Interviewer: The target is a DUF2314 domain-containing protein from Flavobacteriales: MKKTIIFAFLGLIILGSCKDSRENAVDAYKAVDKQKQEEIILDSLGQVANSSFADFRKAFAEQKEGTSNFFVKEKYVNDANREEHLWIRDITAKGDTLYGVVDSKPRVTNKVKHNDTIVIDPARISDWMYYDNGKLVGGFSLRYERSKLSVEEQKEFDEKYNVSFE

The starting nanobody, numbered sequentially along its chain, is: DVQLVESGGGLVQPGGSLRLSCAASESITMLDYMAWYRQGPGEQRELVAVIRMFGSIDYADSVKGRFTISRDNAKNMVYLLMSNLRPEDTAVYYCNRGSKGPWGQGTQVTVSS

Computed backbone of the complex, before any changes:
């Protein structure tokens, strides 16, 4: 009964597979640890995006020639403190208020649904981006995902998004 | 403005198949939201199939397993392959890059014996 949670995998393996079970447990631990490190990095990038959202608002208000494709990402937290980040497209403005349409299909939050028109909440911003003459501005989480790719894979990535990351 | 031109509709018997095409006047990329909507007689326009930003796909429950959305970014095309068509699939079908306009004229699909 009091098998520690750590040994739950090992208690089910009977026929000489303890070595394979320990390797699987180590691999599962490494995967969980890597995921937690990723979450810390993404949270930090979300704070950078949030603190710089004024740059997005200025660019959207000015909409200089050659700028397009304005997107924001909002963080939602459910009652169990599970986080979910949703991309918002089709940004529009009425006065000082920004609106957008939920692109992502929520899997955790029930506060919004795919294709809802919502008020953009500056407190929820966890990323933002737009194109400026073929250059992606912002996109902090997207830049992080790109940074994990090989040089060759980065070239393919840039072609898929049709943008320059500088 | 991006112009979207739908084609490939027509009259088909129940159980038949059609492939709808949507030609975009500007380049489309992996970040572009692309969707098919339809509007039946006296009905509101409803979402049928979608390719979201970053490529995830979803369908209305009424068409799952029968319809397939796809795109060819090199040709600036989005497709809707419709199979096992039913009379209730009769509608004008629209392609769109978002949840709002501009809307094209659409392409009529009529499923009738």

How does it sit?

Designer: Mainly on CDR1 and CDR2. Its Met30, Leu31, Met53 and Phe54 cover a hydrophobic target patch that includes Phe71, Trp87, Met129, Tyr131 and Tyr161. Its Tyr33, Arg52 and Asp58 meet a polar region around target Asp103, Lys105 and His114. All structures and outcomes here are computer predictions, not measurements.

Interviewer: Take Met30 to Phe with Leu31 to Met, in CDR1. Is complex formation favoured or disfavoured?

Designer: Strongly disfavoured, in the prediction. Met30 rests on target Lys160 and Tyr161, and Leu31 on Phe71, Met129, Tyr131 and Tyr161. Both replacements stay hydrophobic, yet the variant has no reliable placement, so contacts cannot explain the loss. The start remains the baseline.

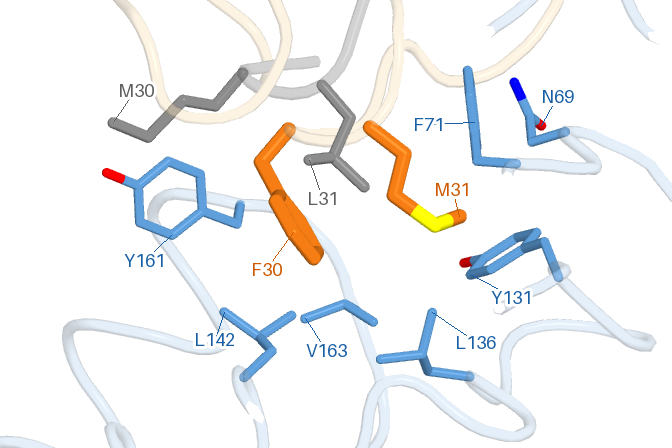
Met30 to Phe and Leu31 to Met near target Phe71, Tyr131 and Tyr161, with old side chains gray, new ones orange and target residues blue. Throughout, dashed lines are the polar contacts of just the one model drawn; the text counts only contacts that most of the models share.

Interviewer: Which binds more tightly, the baseline or a variant with Met30 to Phe and Tyr33 to Arg?

Designer: The baseline, by a wide predicted margin. Tyr33 lies against target Arg89 and hydrogen bonds to His114 and Asn115. Arginine there might be repelled by Arg89, but the pose is uncertain and position 30 changes too.

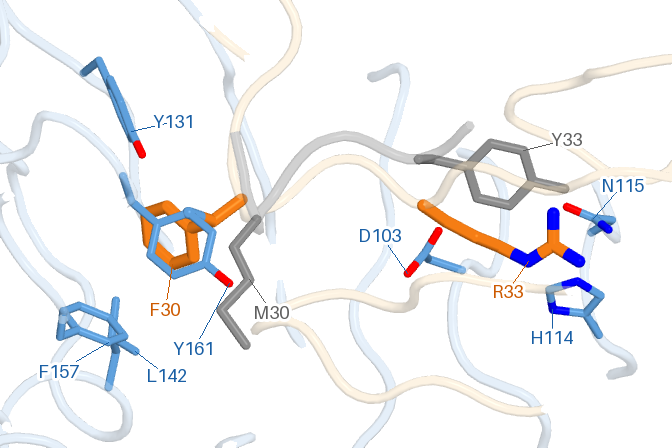
Met30 to Phe and Tyr33 to Arg, with target His114, Asn115 and Tyr161.

Interviewer: True or false: Met53 to Leu with Ile57 to Thr, in CDR2, strengthens binding.

Designer: False; predicted binding gets much weaker. Met53 touches target Phe71, Trp87 and Asp103, while Ile57 has no lasting partner. Branched leucine may fit differently from flexible methionine, but no dependable pose emerges to show it.

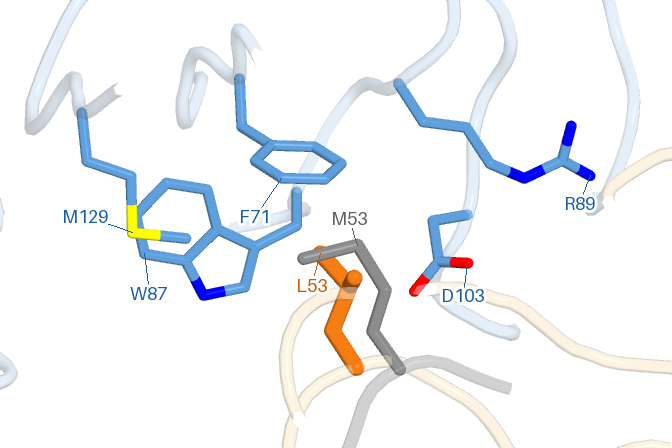
Met53 to Leu, with target Phe71, Trp87 and Asp103.

Interviewer: Predict the outcome of Thr29 to Ala, Arg52 to Tyr and Asp58 to Asn.

Designer: Complex formation is predicted to be strongly disfavoured. Thr29 only grazes the target, but Arg52 hydrogen bonds to the target's Asp103 backbone and His114, and Asp58 forms a salt bridge with Lys105. Removing both charges plausibly undermines this polar region, though the variant's placement is unresolved.

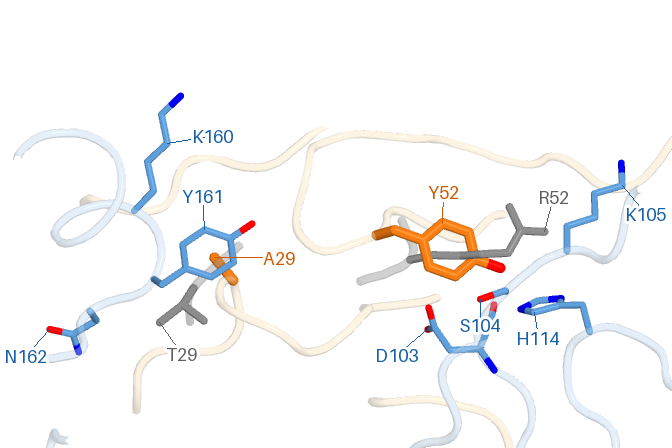
Arg52 to Tyr and Thr29 to Ala, overlaid on the baseline pose, with target Asp103, His114 and Tyr161.

Interviewer: Is the binder worse after Met30 to Phe, Leu31 to Met and Gly55 to Asp?

Designer: No, it is predicted to bind far better, and becomes the baseline. Phe30 lies against target Tyr131, Tyr161 and Val163, an aromatic ring among hydrophobic neighbours. Met31 keeps Phe71, Met129 and Tyr131 and also reaches Asn69 and Leu136. That pair fares badly alone, so Asp55 makes the difference in this setting. It merely brushes target Lys160 and Tyr161, which explains little; replacing a flexible glycine may steady CDR2.

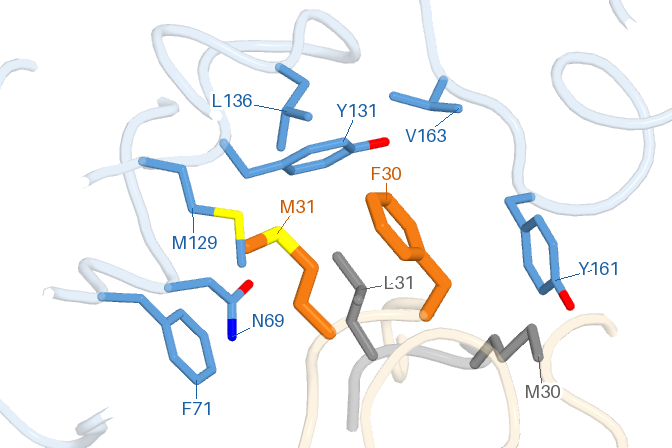
Met30 to Phe and Leu31 to Met, with target Phe71, Met129, Tyr131 and Val163.

Interviewer: Do Met31 to Tyr, Tyr59 to Asp and Gly98 to Gln favour or disfavour the complex?

Designer: They heavily disfavour it in the model, leaving no credible pose. Tyr59 in CDR2 and Gly98 in CDR3 hardly reach the target, whereas Met31 nestles among its Phe71, Met129, Tyr131 and Leu136. A rigid ring may not fit there, though any of the substitutions could contribute.

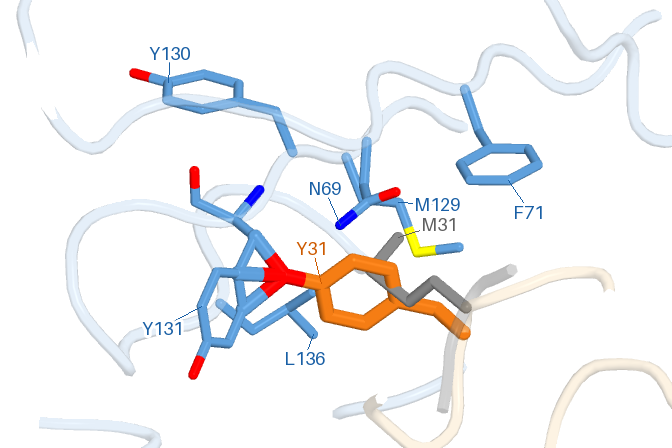
Met31 to Tyr, with target Phe71, Met129, Tyr131 and Leu136.

Interviewer: Compare the baseline with Arg52 to Leu plus Phe54 to Thr. Which binds more tightly?

Designer: The baseline is expected to, by far. Its Arg52 now forms a salt bridge with target Asp103, and Phe54 sits against Leu142, Phe157 and Tyr161. Leucine cannot pair with a charge, and threonine offers much less hydrophobic surface. Either might explain why the variant finds no settled position.

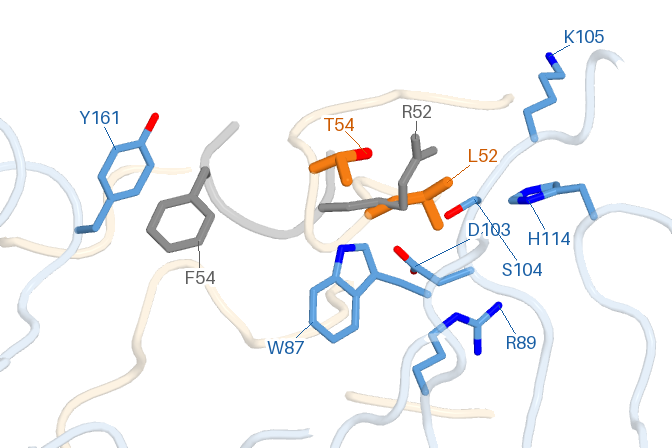
Arg52 to Leu and Phe54 to Thr, with target Trp87, Asp103 and Tyr161.

Interviewer: True or false: Thr29 to Gln with Met53 to Ser improves binding.

Designer: False; modelled binding falls sharply, and the pose is doubtful. Thr29 hydrogen bonds to target Asn69, and Met53 covers Phe71, Trp87 and Met129. Small, polar serine probably leaves that greasy surface bare, while the longer glutamine may miss Asn69.

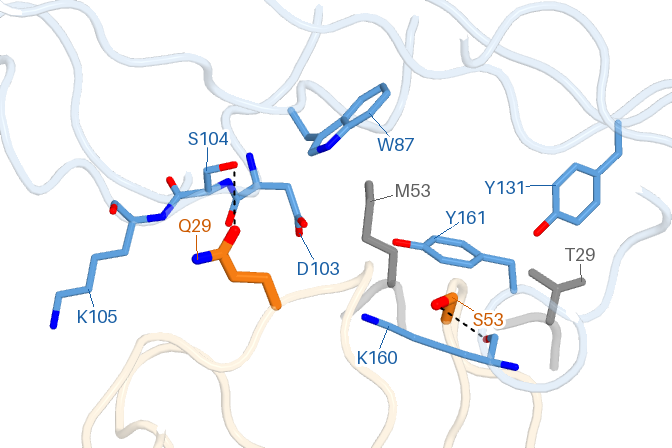
Thr29 to Gln and Met53 to Ser, with target Trp87, Tyr131 and Tyr161.

Interviewer: What do you predict for Tyr33 to Gln with Met53 to Leu?

Designer: Complex formation is predicted to be favoured, and this becomes the baseline. Gln33 keeps tyrosine's hydrogen bonds to target His114 and Asn115 and adds one to Arg89, as suits an amide that can both donate and accept. Leu53 holds Trp87 and Met129 but gives up Phe71. The binder's Asp58 regains its salt bridge with target Lys105, while Arg52 loses its own with Asp103. Neither substitution can take sole credit.

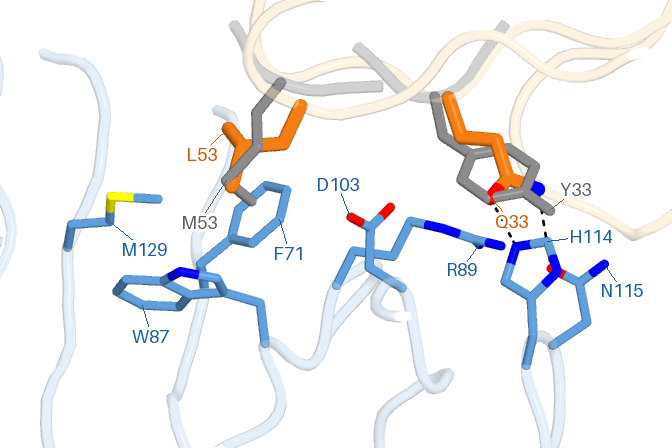
Tyr33 to Gln and Met53 to Leu, with target Trp87, Arg89, His114 and Asn115.

Interviewer: Is it a worse binder after Met31 to Ala and Leu53 to Met?

Designer: Yes, far worse by prediction, with no trustworthy pose. Methionine at 53 serves in earlier baselines, so suspicion falls on Ala31, probably too short to fill the space among target Phe71, Met129 and Leu136.

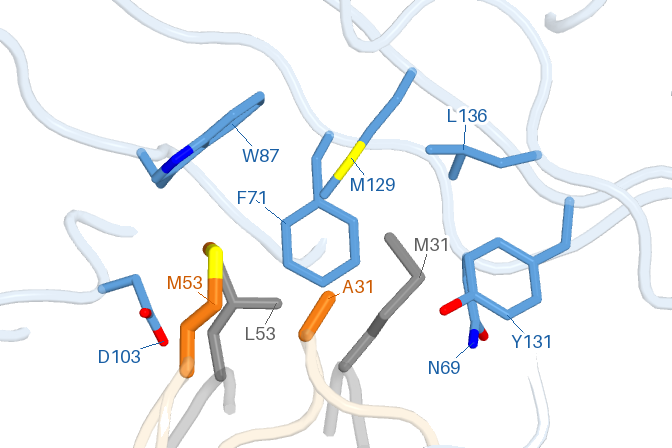
Met31 to Ala and Leu53 to Met, with target Phe71, Trp87, Met129 and Leu136.

Interviewer: With Phe30 to Val and Asp32 to Ser, is the complex favoured or disfavoured?

Designer: Strongly disfavoured, the model says. Val30 loses the ring's hold on target Tyr131, Tyr161 and Val163, and Ser32 only skims Asn69, where Asp32 makes a hydrogen bond. The binder shifts, and its Met31 leaves target Met129 and Leu136. Both replacements seem too short.

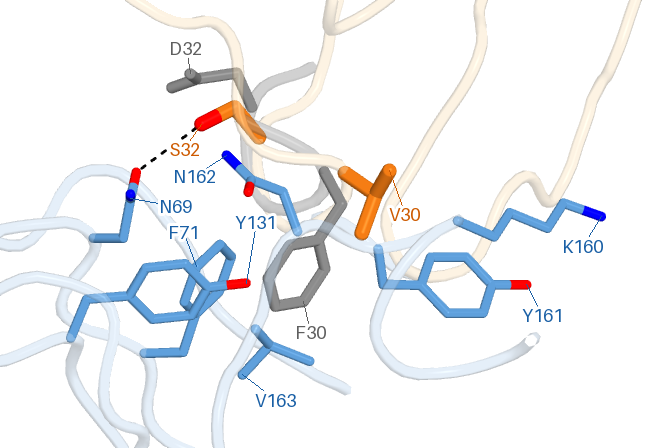
Phe30 to Val and Asp32 to Ser, with target Asn69, Tyr131 and Tyr161.

Interviewer: Which is tighter, the baseline or Phe30 to Tyr, Leu53 to Ile and Phe54 to Tyr?

Designer: The baseline, with a large predicted lead. All these positions face the target's hydrophobic patch. The added hydroxyls may be costly to bury, and isoleucine branches closer to the backbone than leucine, but without a convincing pose these remain guesses.

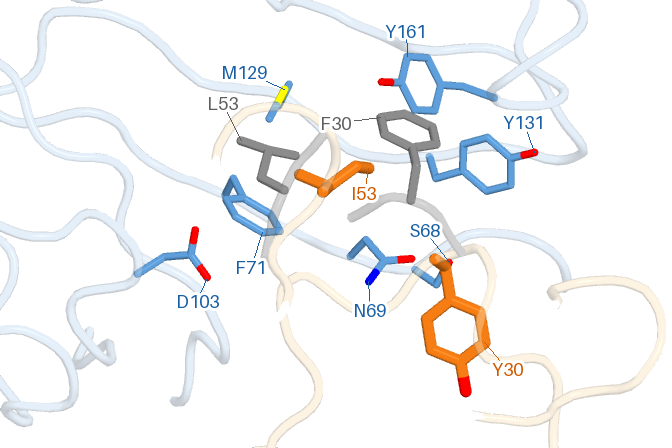
Phe30 to Tyr and Leu53 to Ile, overlaid on the baseline pose, with target Phe71, Met129 and Tyr161.

Interviewer: True or false: Arg52 to Gly with Ser99 to Asn strengthens binding.

Designer: False; binding is predicted to weaken. Gly52 gives up arginine's contacts with target Asp103 and His114, and Asn99 in CDR3 loses serine's contact with Asn115. The binder shifts, and fresh CDR1 contacts with target Tyr130, Leu142 and Asn162 apparently fail to compensate.

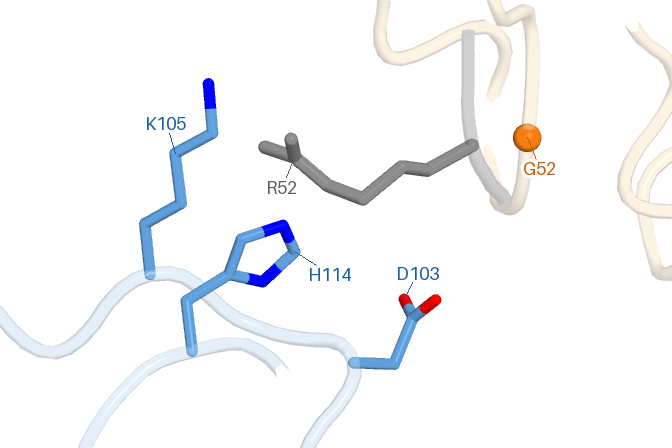
Arg52 to Gly, with target Asp103, Lys105 and His114.

Interviewer: Predict the effect of Thr29 to Ala, Leu53 to Ile and Phe54 to Leu.

Designer: The complex is predicted to be much less favoured, and adopts a different pose. Ala29 trades target Asn69 and Tyr131 for Asn162. Ile53 moves onto Phe71 and Tyr131, and Leu54 takes over Trp87 and Met129 while losing Leu142. Shape seems to matter here as well as hydrophobicity.

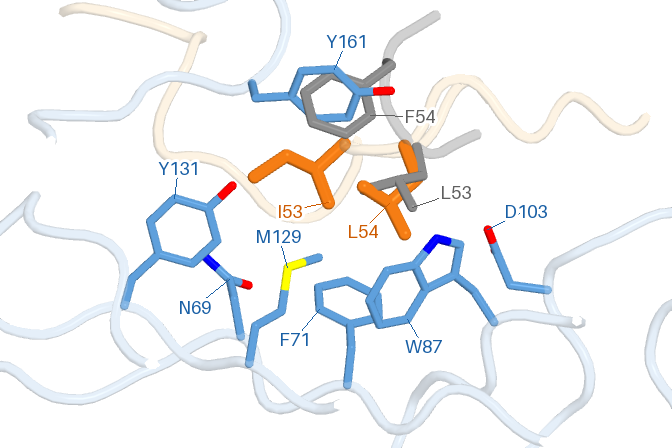
Leu53 to Ile and Phe54 to Leu, with target Phe71, Trp87, Met129 and Tyr131.

Interviewer: Is the binder worse after Ile57 to Thr and Gly101 to Asp?

Designer: No, it is expected to bind better, and both are kept. Neither original residue holds the target, nor does Asp101 in CDR3, but Thr57 gains a hydrogen bond from its backbone to target Lys105. The pose shifts: the binder's Ile28 bonds to target Asn162 and Phe30 reaches Met129, while Gln33 leaves Arg89. The benefit may therefore be indirect, and cannot be assigned to either substitution.

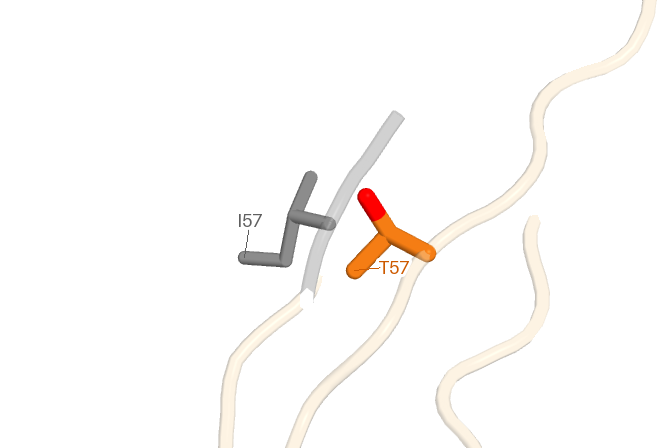
Ile57 to Thr, with no target residue near enough to be drawn.

Interviewer: Which design is best overall?

Designer: That one, predicted to bind far better than the start, with a confidently modelled interface. It carries Phe30, Met31, Gln33, Leu53, Asp55, Thr57 and Asp101: DVQLVESGGGLVQPGGSLRLSCAASESITFMDQMAWYRQGPGEQRELVAVIRLFDSTDYADSVKGRFTISRDNAKNMVYLLMSNLRPEDTAVYYCNRGSKDPWGQGTQVTVSS

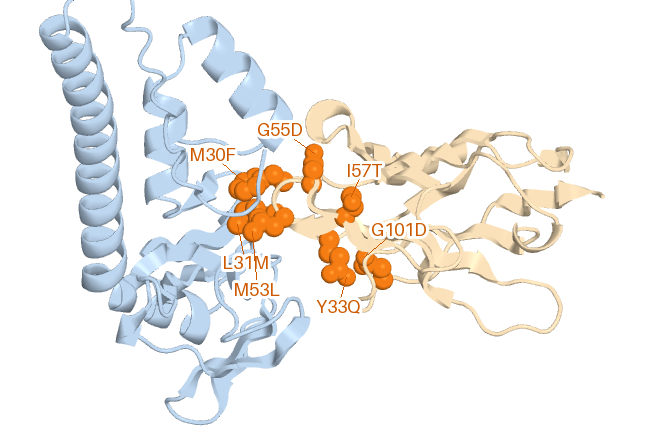
The whole final complex, with the target pale blue, the binder pale orange and side chains differing from the start as orange spheres.

Interviewer: What does this target want from a binder?

Designer: The predictions favour hydrophobic side chains over its Phe71, Trp87, Met129, Tyr131, Leu142 and Tyr161: phenylalanine at binder positions 30 and 54, flexible methionine at 31, and leucine or methionine at 53. Around them, they favour Asp32 bonding to target Asn69, Asp58 pairing with Lys105, a neutral polar residue at 33, and aspartate at 55. Arg52 is retained, although it ends up near the like-charged target Arg89, and its replacements never come alone.

They disfavour variants that shrink the hydrophobic anchors or make them polar. Context matters too: Phe30, Met31, Leu53 and Thr57 all appear in losing variants before joining winning ones, so avoid dismissing a substitution on one combination.